The target is a 4'-phosphopantetheinyl transferase superfamily protein from Alphaproteobacteria.

Target sequence: MAIAVEACLAALDVGAPTRTKLADLLSPDERARACAFHSEQHRSRYIVRRGRLRELLAQRLGKKPQAIDLTNNAFGKPSLVDGPLCFNLSHSRATALYVMARGVEVGCDIEWRLPELASRRVADWLFSAGERAALDSLQGDAWLEGFFNCWTRKEAVLKGRGRGLSQPFDFDVSLRPGEPATILRGAGGWSLRALEPMPGLHAAIAVQAEDWQLLSSC

Starting nanobody, numbered sequentially along the chain: QVQLQESGGGLVQAGGSLRLSCAASGRTGSIYINGWFRQAPGKEREFVAAIRAAGGATNYADSVKGRFTISRDNAKNTVYLQMNSLKPEDTAVYYCAARVRDLDGLLPDYWGQGTQVTVSS

Predicted structure:
Amino acid sequence: MAIAVEACLAALDVGAPTRTKLADLLSPDERARACAFHSEQHRSRYIVRRGRLRELLAQRLGKKPQAIDLTNNAFGKPSLVDGPLCFNLSHSRATALYVMARGVEVGCDIEWRLPELASRRVADWLFSAGERAALDSLQGDAWLEGFFNCWTRKEAVLKGRGRGLSQPFDFDVSLRPGEPATILRGAGGWSLRALEPMPGLHAAIAVQAEDWQLLSSC
Amino acid sequence: QVQLQESGGGLVQAGGSLRLSCAASGRTGSIYINGWFRQAPGKEREFVAAIRAAGGATNYADSVKGRFTISRDNAKNTVYLQMNSLKPEDTAVYYCAARVRDLDGLLPDYWGQGTQVTVSS
């Protein structure tokens, strides 16, 4: 049977009743962190982002959201203290992506396509030689699309592996606009899926499995 | 929101060693990746070395592999570049850089002011 991988997109700008409900789900540490934000917008988005995470995990674990026991591994990847449910999350402005699967590691990344965050110099320290060569074959808007395709797909794999990667250059991902997301070299045992949830919003999902089915949730 | 300050540059003879430091201040817990770049007169700025904050994975330009080592001291929020077996071709202004995950989830870059390294023959 194919492994089921669930993905959920969530808006982080919500009405006050929803935000208040989600705030009640947070741990004492998360509430303290929320209170430390100076910006009301960032505080609100954090509450929503963490509350939604707790809801999604609770539904899959048959627990109350407040009872979910979250930790980070030695390398900062969030995880559950107990159980076989793996997850990853990413956000960009007011949009969050959550990915969950049992028994396999997962990673995800979501990024708005913002020209000011892309440059040849950034590609030099983040992308492999093969990826840079592919990117060099592109111009204008296609180059910018290719940059964020590469960025999100590499980040999804890196985040899925936690700290297991020796270098970001030890694998290649596809990047050309219109080309399916795939791992072209390295990172054996991992596979990719790309999404464009909204125009200009890049998303990628990496799974430590060859055969799996993406299920939309939430 | 992150400030970077390089130090340790100077004049050294070919074959010698230097250790560059990059002290980070401000919202340093959000640093995603640190890097060193260099710019020789009349040339474009080029990549030298990078280290990811999570995992400590490193990468090097081919021209410096085996001679340079990047490292990070998380307690001091400081990144180092140990440069050994220096050559006149290594003469450049060395810049520290950080890519930071901000509160919006975006990844802006921050740069130091640079430190001069001069390798005499």

All structures and binding changes described here are computational predictions, not observations.

Round 1 introduces Arg52→Trp + Leu103→Asp + Leu107→Met. In CDR2, Arg52 forms a salt bridge with target Glu155. In CDR3, Leu103 rests against target Phe37 and His42, and Leu107 against target Trp151. The variant is predicted to bind more tightly and becomes the working design. Trp52 trades the salt bridge for packing on target Pro168 and Phe169, while Asp103 and Met107 keep their predecessors' contacts. The new hydrophobic packing may explain the gain, although no mutation is isolated.

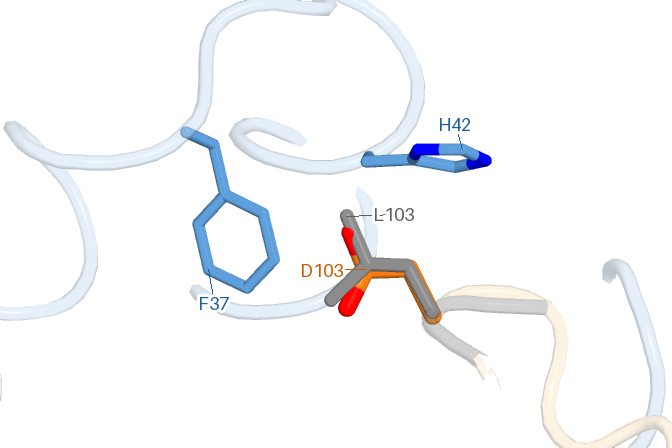
Leu103→Asp beside target Phe37 and His42, with the old side chain gray, the new one orange and target residues blue. Dashes in these pictures mark polar contacts in a single prediction; some don't hold up in repeat predictions, and the text doesn't count them.

Round 2 tests Ile31→Thr + Ile33→Ser + Asn34→Met in CDR1, where only Ile33 makes firm contact, against target Trp125 and Leu126. The computed effect on binding is about neutral, and the working design stands. The nanobody adopts a different pose, in which Thr31 grazes target Ala36 and the other two have no stable partner, so little can be inferred about each position.

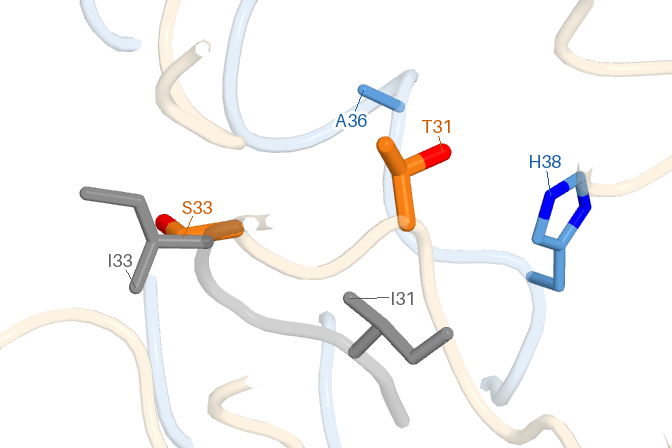
Ile33→Ser and Ile31→Thr near target Ala36 and His38, with the old binder laid onto the new pose.

Round 3 makes Arg99→Leu in CDR3. The arginine lies against target Val122 and Trp125 and hydrogen-bonds to the backbone of target Leu117. Predicted affinity falls, and the mutation is set aside. The pose shifts, Leu99 only brushes target Leu165, and the salt bridge from binder Arg101 to target Glu155 breaks. Arg99 may help hold the pose in this background.

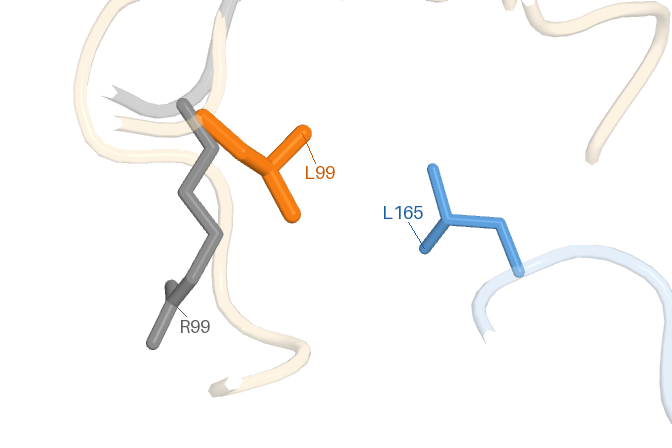
Arg99→Leu near target Leu165, with the old binder laid onto the new pose.

Round 4 combines Ala54→Ser + Arg99→Leu + Asp109→Leu. Ala54 in CDR2 contacts target Phe75 and Arg163, Arg99 sits as before, and Asp109 in CDR3 grazes target Val122. Modelled binding is tighter, and all three mutations carry forward. Ser54 hydrogen-bonds to the backbone of target Phe75. Both leucines settle on target Val122 and Trp125, with Leu99 also reaching Leu126 and Trp151. Nonpolar side chains plausibly suit this greasy helical surface, but round 3 indicates that Leu99 needs one or both accompanying mutations.

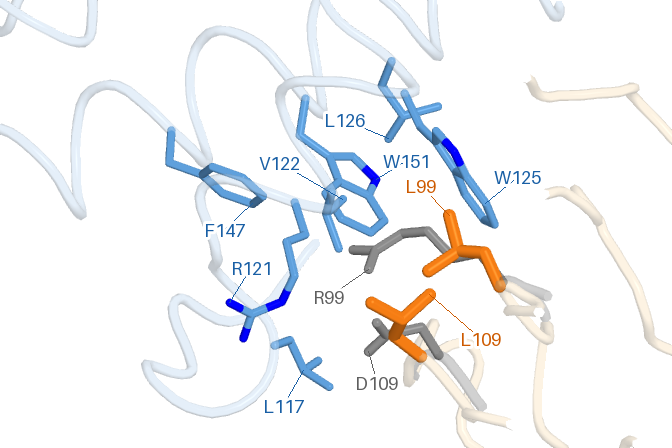
Arg99→Leu and Asp109→Leu among target residues including Val122, Trp125, Leu126 and Trp151.

Round 5 tries Ile33→Gln + Ser54→Gly + Gly55→Tyr. Ile33 contacts target Trp125 and Leu126, Ser54 bonds to the target Phe75 backbone, and Gly55 has no stable partner. The set is predicted to be strongly destabilizing for binding and is dropped. Gln33 hydrogen-bonds to target Trp125 and Tyr55 meets target Phe75 and Gly162, while Gly54 loses contact. The lost serine bond or an altered CDR2 turn could outweigh the new contacts.

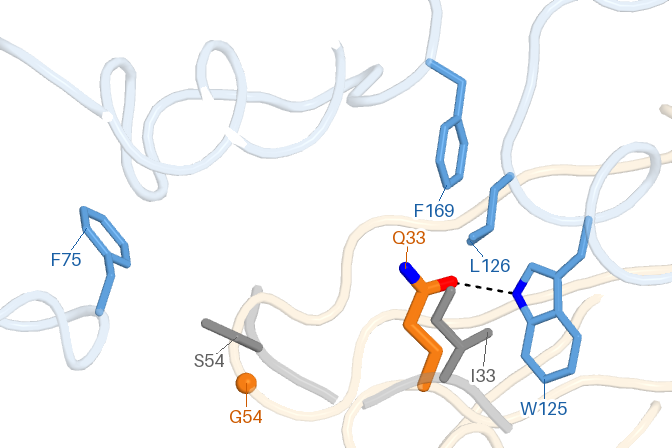
Ile33→Gln and Ser54→Gly with target Phe75, Trp125, Leu126 and Phe169.

Round 6 applies Ile33→Ser alone, again replacing the side chain against target Trp125 and Leu126. Computed affinity rises, and this becomes the working design. Ser33 both touches and hydrogen-bonds to target Trp125. Binder Tyr32 gains packing on target Trp151, and binder Ser54 pairs backbone to backbone with target Leu165. A small polar residue may let the loops seat more closely. The benefit seems to depend on context, since the round 2 set showed none.

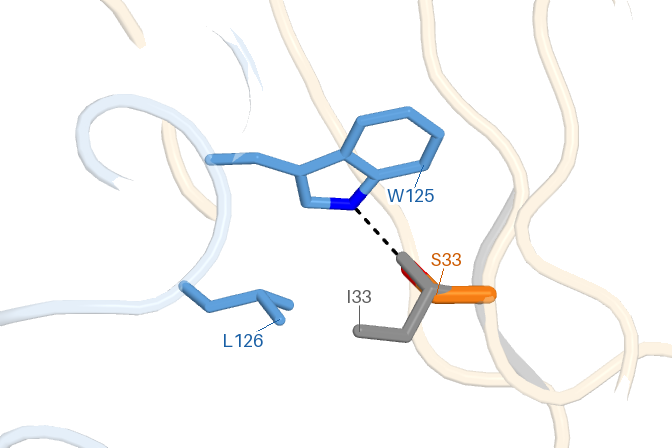
Ile33→Ser beside target Trp125 and Leu126.

Round 7 introduces Trp52→Arg + Met107→Leu + Leu109→Ile. Trp52 now nestles among target Trp125, Leu126, Leu165, Pro168 and Phe169, while Met107 contacts target Trp151 and Leu109 target Trp125. The variant is expected to bind far more loosely and is not kept. Arg52 recovers its salt bridge to target Glu155, but the pose shifts. Leu107 and Ile109 retain the old partners, so losing the tryptophan's hydrophobic packing is the likeliest cause.

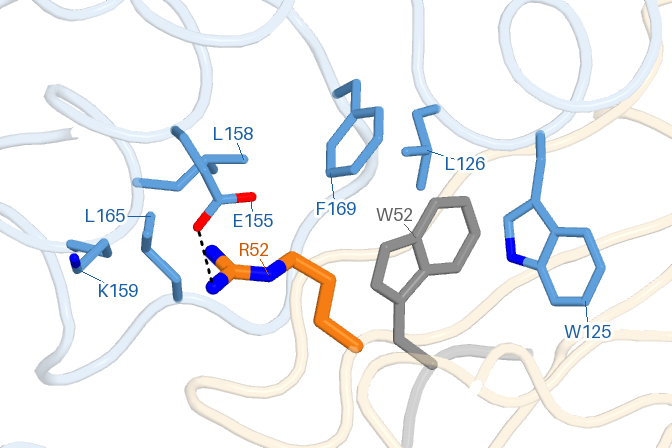
Trp52→Arg among target residues including Trp125, Glu155, Leu158 and Phe169.

Round 8 tests Thr58→Val at a CDR2 position that only skims target Phe169. The change is predicted to be roughly neutral, leaving the working design in place. Val58 makes the same faint contact, suggesting that the threonine hydroxyl contributes little.

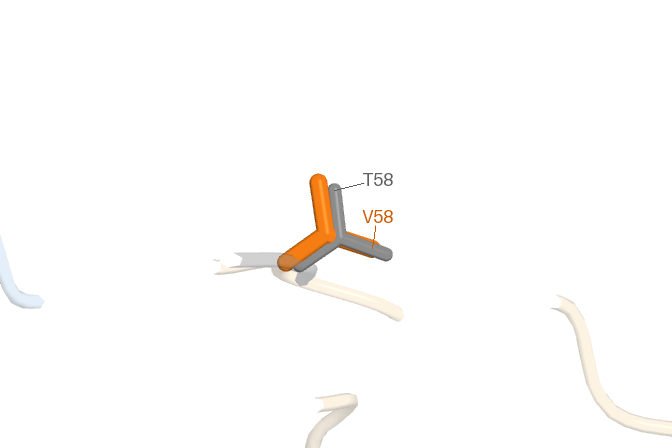
Thr58→Val, with no target residue close enough to be drawn.

Round 9 combines Ser33→Ile + Leu99→Glu + Leu106→Glu. Ser33 bonds to target Trp125, Leu99 covers target Val122, Trp125 and Leu126, and Leu106 in CDR3 lies on target Leu114 and Leu117. Modelled affinity drops sharply, and the set is discarded. In a different pose, Ile33 and Glu99 have no stable contacts. Glu106 forms a salt bridge with target Lys159 but also approaches the like charges of target Asp109 and Glu111. Carboxylates are probably poor replacements for leucines on these nonpolar patches.

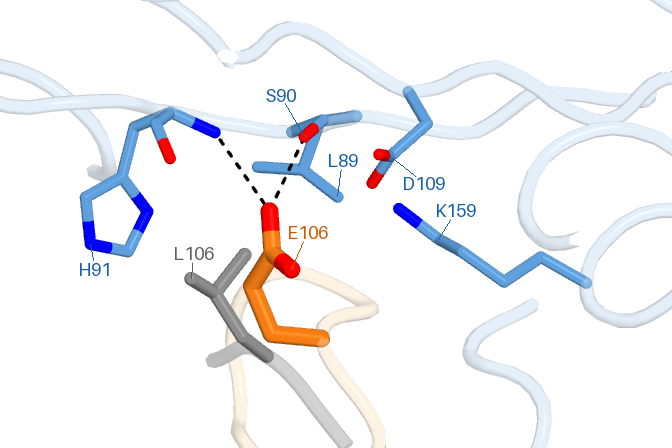
Leu106→Glu near target Ser90, His91, Asp109 and Lys159, with the old binder laid onto the new pose.

Round 10 tries Tyr32→Asn + Gly55→Ile + Thr58→Val. Tyr32 in CDR1 packs against target Trp151, Glu155 and Leu165 and hydrogen-bonds to Glu155, whereas the other two hardly engage the target. Predicted binding is looser, so the working design stays. Ile55 reaches target Arg163, but the short Asn32 only grazes target Glu155. With Thr58→Val about neutral alone, the loss probably arises at position 32 or 55.

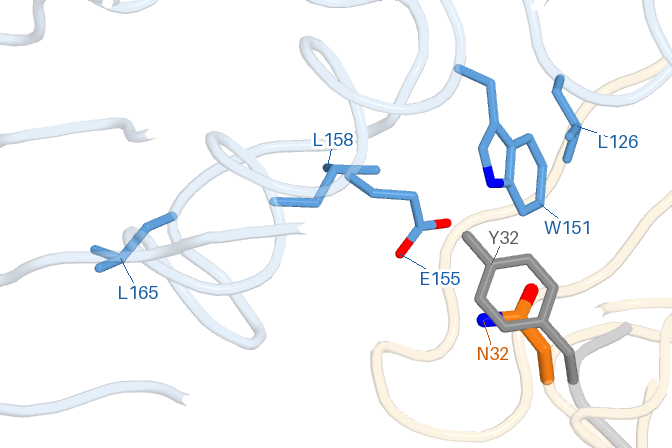
Tyr32→Asn among target residues including Trp151, Glu155 and Leu165.

Round 11 makes Asn34→Asp + Leu99→Gln + Asp103→Glu. Asn34 brushes target Trp125, Leu99 occupies its hydrophobic patch, and Asp103 sits against target Phe37 and His42. The computed effect is strongly destabilizing for binding, and none is retained. Glu103 adds a hydrogen bond to target His42, and Asp34 remains peripheral. Gln99 barely reaches the patch, and binder Arg101 loses its salt bridge to target Glu111. Weaker packing at position 99 may contribute.

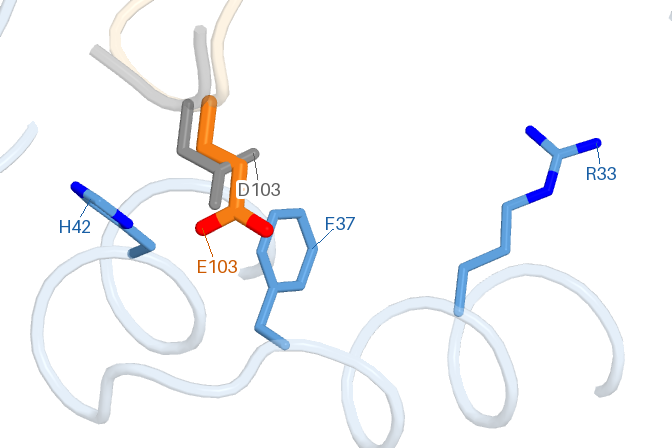
Asp103→Glu beside target Arg33, Phe37 and His42.

Round 12 tests Trp52→Tyr + Leu106→Pro + Met107→Leu. Trp52 fills its hydrophobic site, Leu106 spans target Leu114 and Leu117, and Met107 meets target Trp151. Expected affinity falls steeply, and the working design is unchanged. The pose shifts, and Tyr52 hydrogen-bonds to the target Trp125 backbone but no longer packs against Trp125 or Leu126. Pro106 loses target Leu114, while Leu107 keeps Trp151. The smaller ring and proline's constraint on CDR3 are both plausible causes.

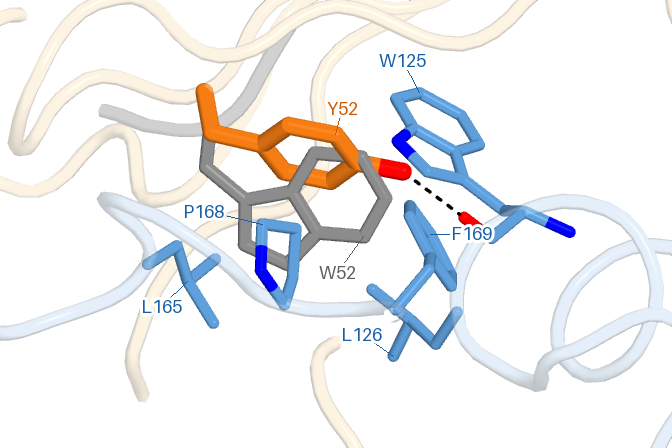
Trp52→Tyr among target Trp125, Leu126, Leu165, Pro168 and Phe169.

Round 13 introduces Ser33→Phe + Ser54→Arg + Asp104→Tyr. The serines bond to target Trp125 and Leu165, respectively. Asp104 in CDR3 forms a salt bridge with target Arg45 and hydrogen bonds with target His42 and the Arg93 backbone. The variant is predicted to bind much more loosely and is dropped. In a shifted pose, Tyr104 keeps only packing on target His42, and Arg54 approaches the positive target Lys159. The lost polar network and the repulsion likely outweigh Phe33's added packing on target Leu126 and Phe169.

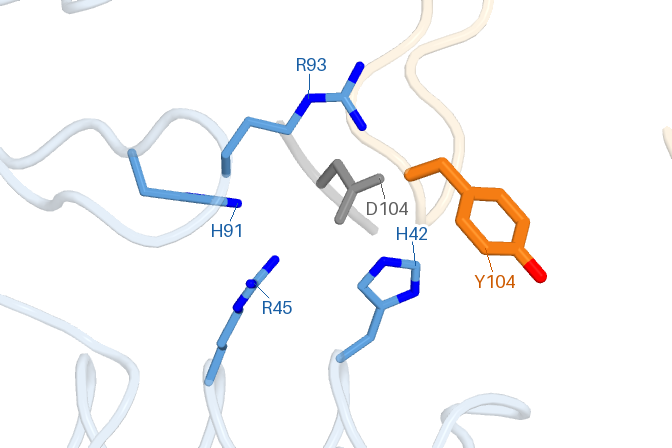
Asp104→Tyr with target His42, Arg45, His91 and Arg93.

Round 14 combines Ala98→Ser + Leu99→Phe + Asp103→Trp in CDR3. Ala98 skims target Trp125, Leu99 covers target Val122, Trp125 and Leu126, and Asp103 adjoins target Phe37 and His42. The modelled effect on binding is strongly destabilizing, and the set is not adopted. Ser98 changes little and Phe99 keeps the patch, but Trp103 relocates toward target Phe75 through Pro78. Binder Tyr32 loses target Trp151 and Glu155, suggesting that the added bulk disturbs neighboring contacts.

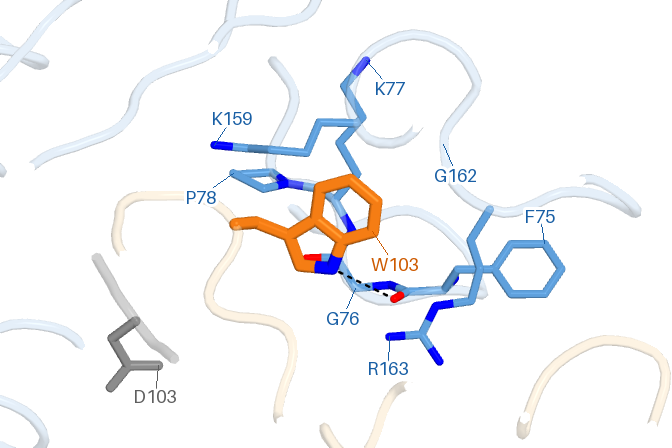
Asp103→Trp near target Phe75, Gly76, Lys77, Pro78 and Lys159, with the old binder laid onto the new pose.

Round 15 makes Tyr32→Lys, replacing the ring that contacts target Trp151, Glu155 and Leu165. Predicted affinity declines, and the tyrosine stays. Lys32 touches only target Leu165 and forms no salt bridge with Glu155. Binder Trp52 and Asn59 also lose target Phe169. As with Asn32, the replacement appears unable to supply tyrosine's combination of packing and hydrogen bonding.

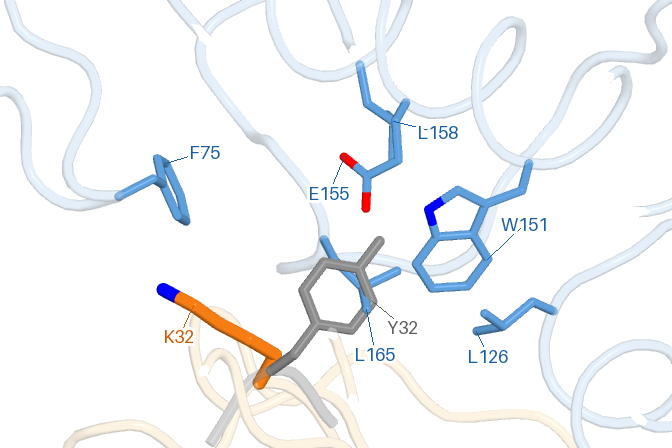
Tyr32→Lys among target residues including Trp151, Glu155 and Leu165.

The best design overall comes from round 6 and carries Ile33→Ser + Arg52→Trp + Ala54→Ser + Arg99→Leu + Leu103→Asp + Leu107→Met + Asp109→Leu. It is predicted to bind far better than the starting nanobody, with a confidently modelled interface.

Final sequence: QVQLQESGGGLVQAGGSLRLSCAASGRTGSIYSNGWFRQAPGKEREFVAAIWASGGATNYADSVKGRFTISRDNAKNTVYLQMNSLKPEDTAVYYCAALVRDDDGLMPLYWGQGTQVTVSS

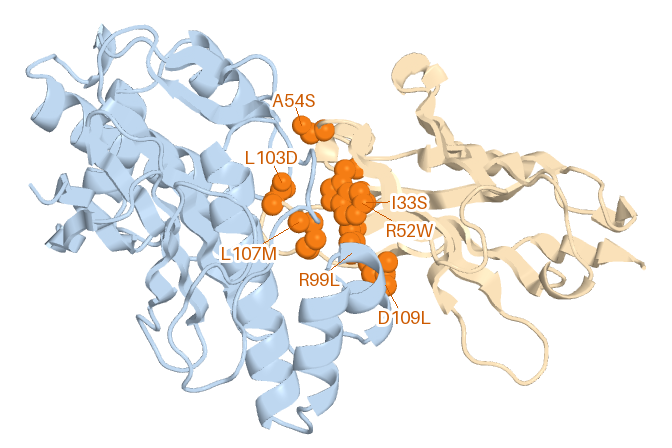
The final complex, with the target pale blue, the binder pale orange and side chains that differ from the start as orange spheres.

The predictions favor a binder that encloses target Trp125 and covers the nonpolar surface around it. Binder Trp52 extends from there to the target loop bearing Leu165, Pro168 and Phe169. Leucines at binder positions 99 and 109 work in combination with Ser54, while Leu106 and Met107 cover target Leu114, Leu117 and Trp151. In CDR1, the favored residues are an aromatic hydrogen-bond donor at 32 and a small polar side chain at 33, the two positions supported by single mutations. Charge suits specific sites, with binder Arg101 facing target Glu111 and Glu155, and binder Asp104 facing target Arg45 and His42. Binder position 58 tolerates threonine or valine.

The predictions disfavor replacing binder Tyr32. On the weaker evidence of combined mutations, they also disfavor replacing Trp52 or Asp104, putting glutamate or glutamine at 99, putting glutamate or proline at 106, and adding bulk at 54, 55 or 103.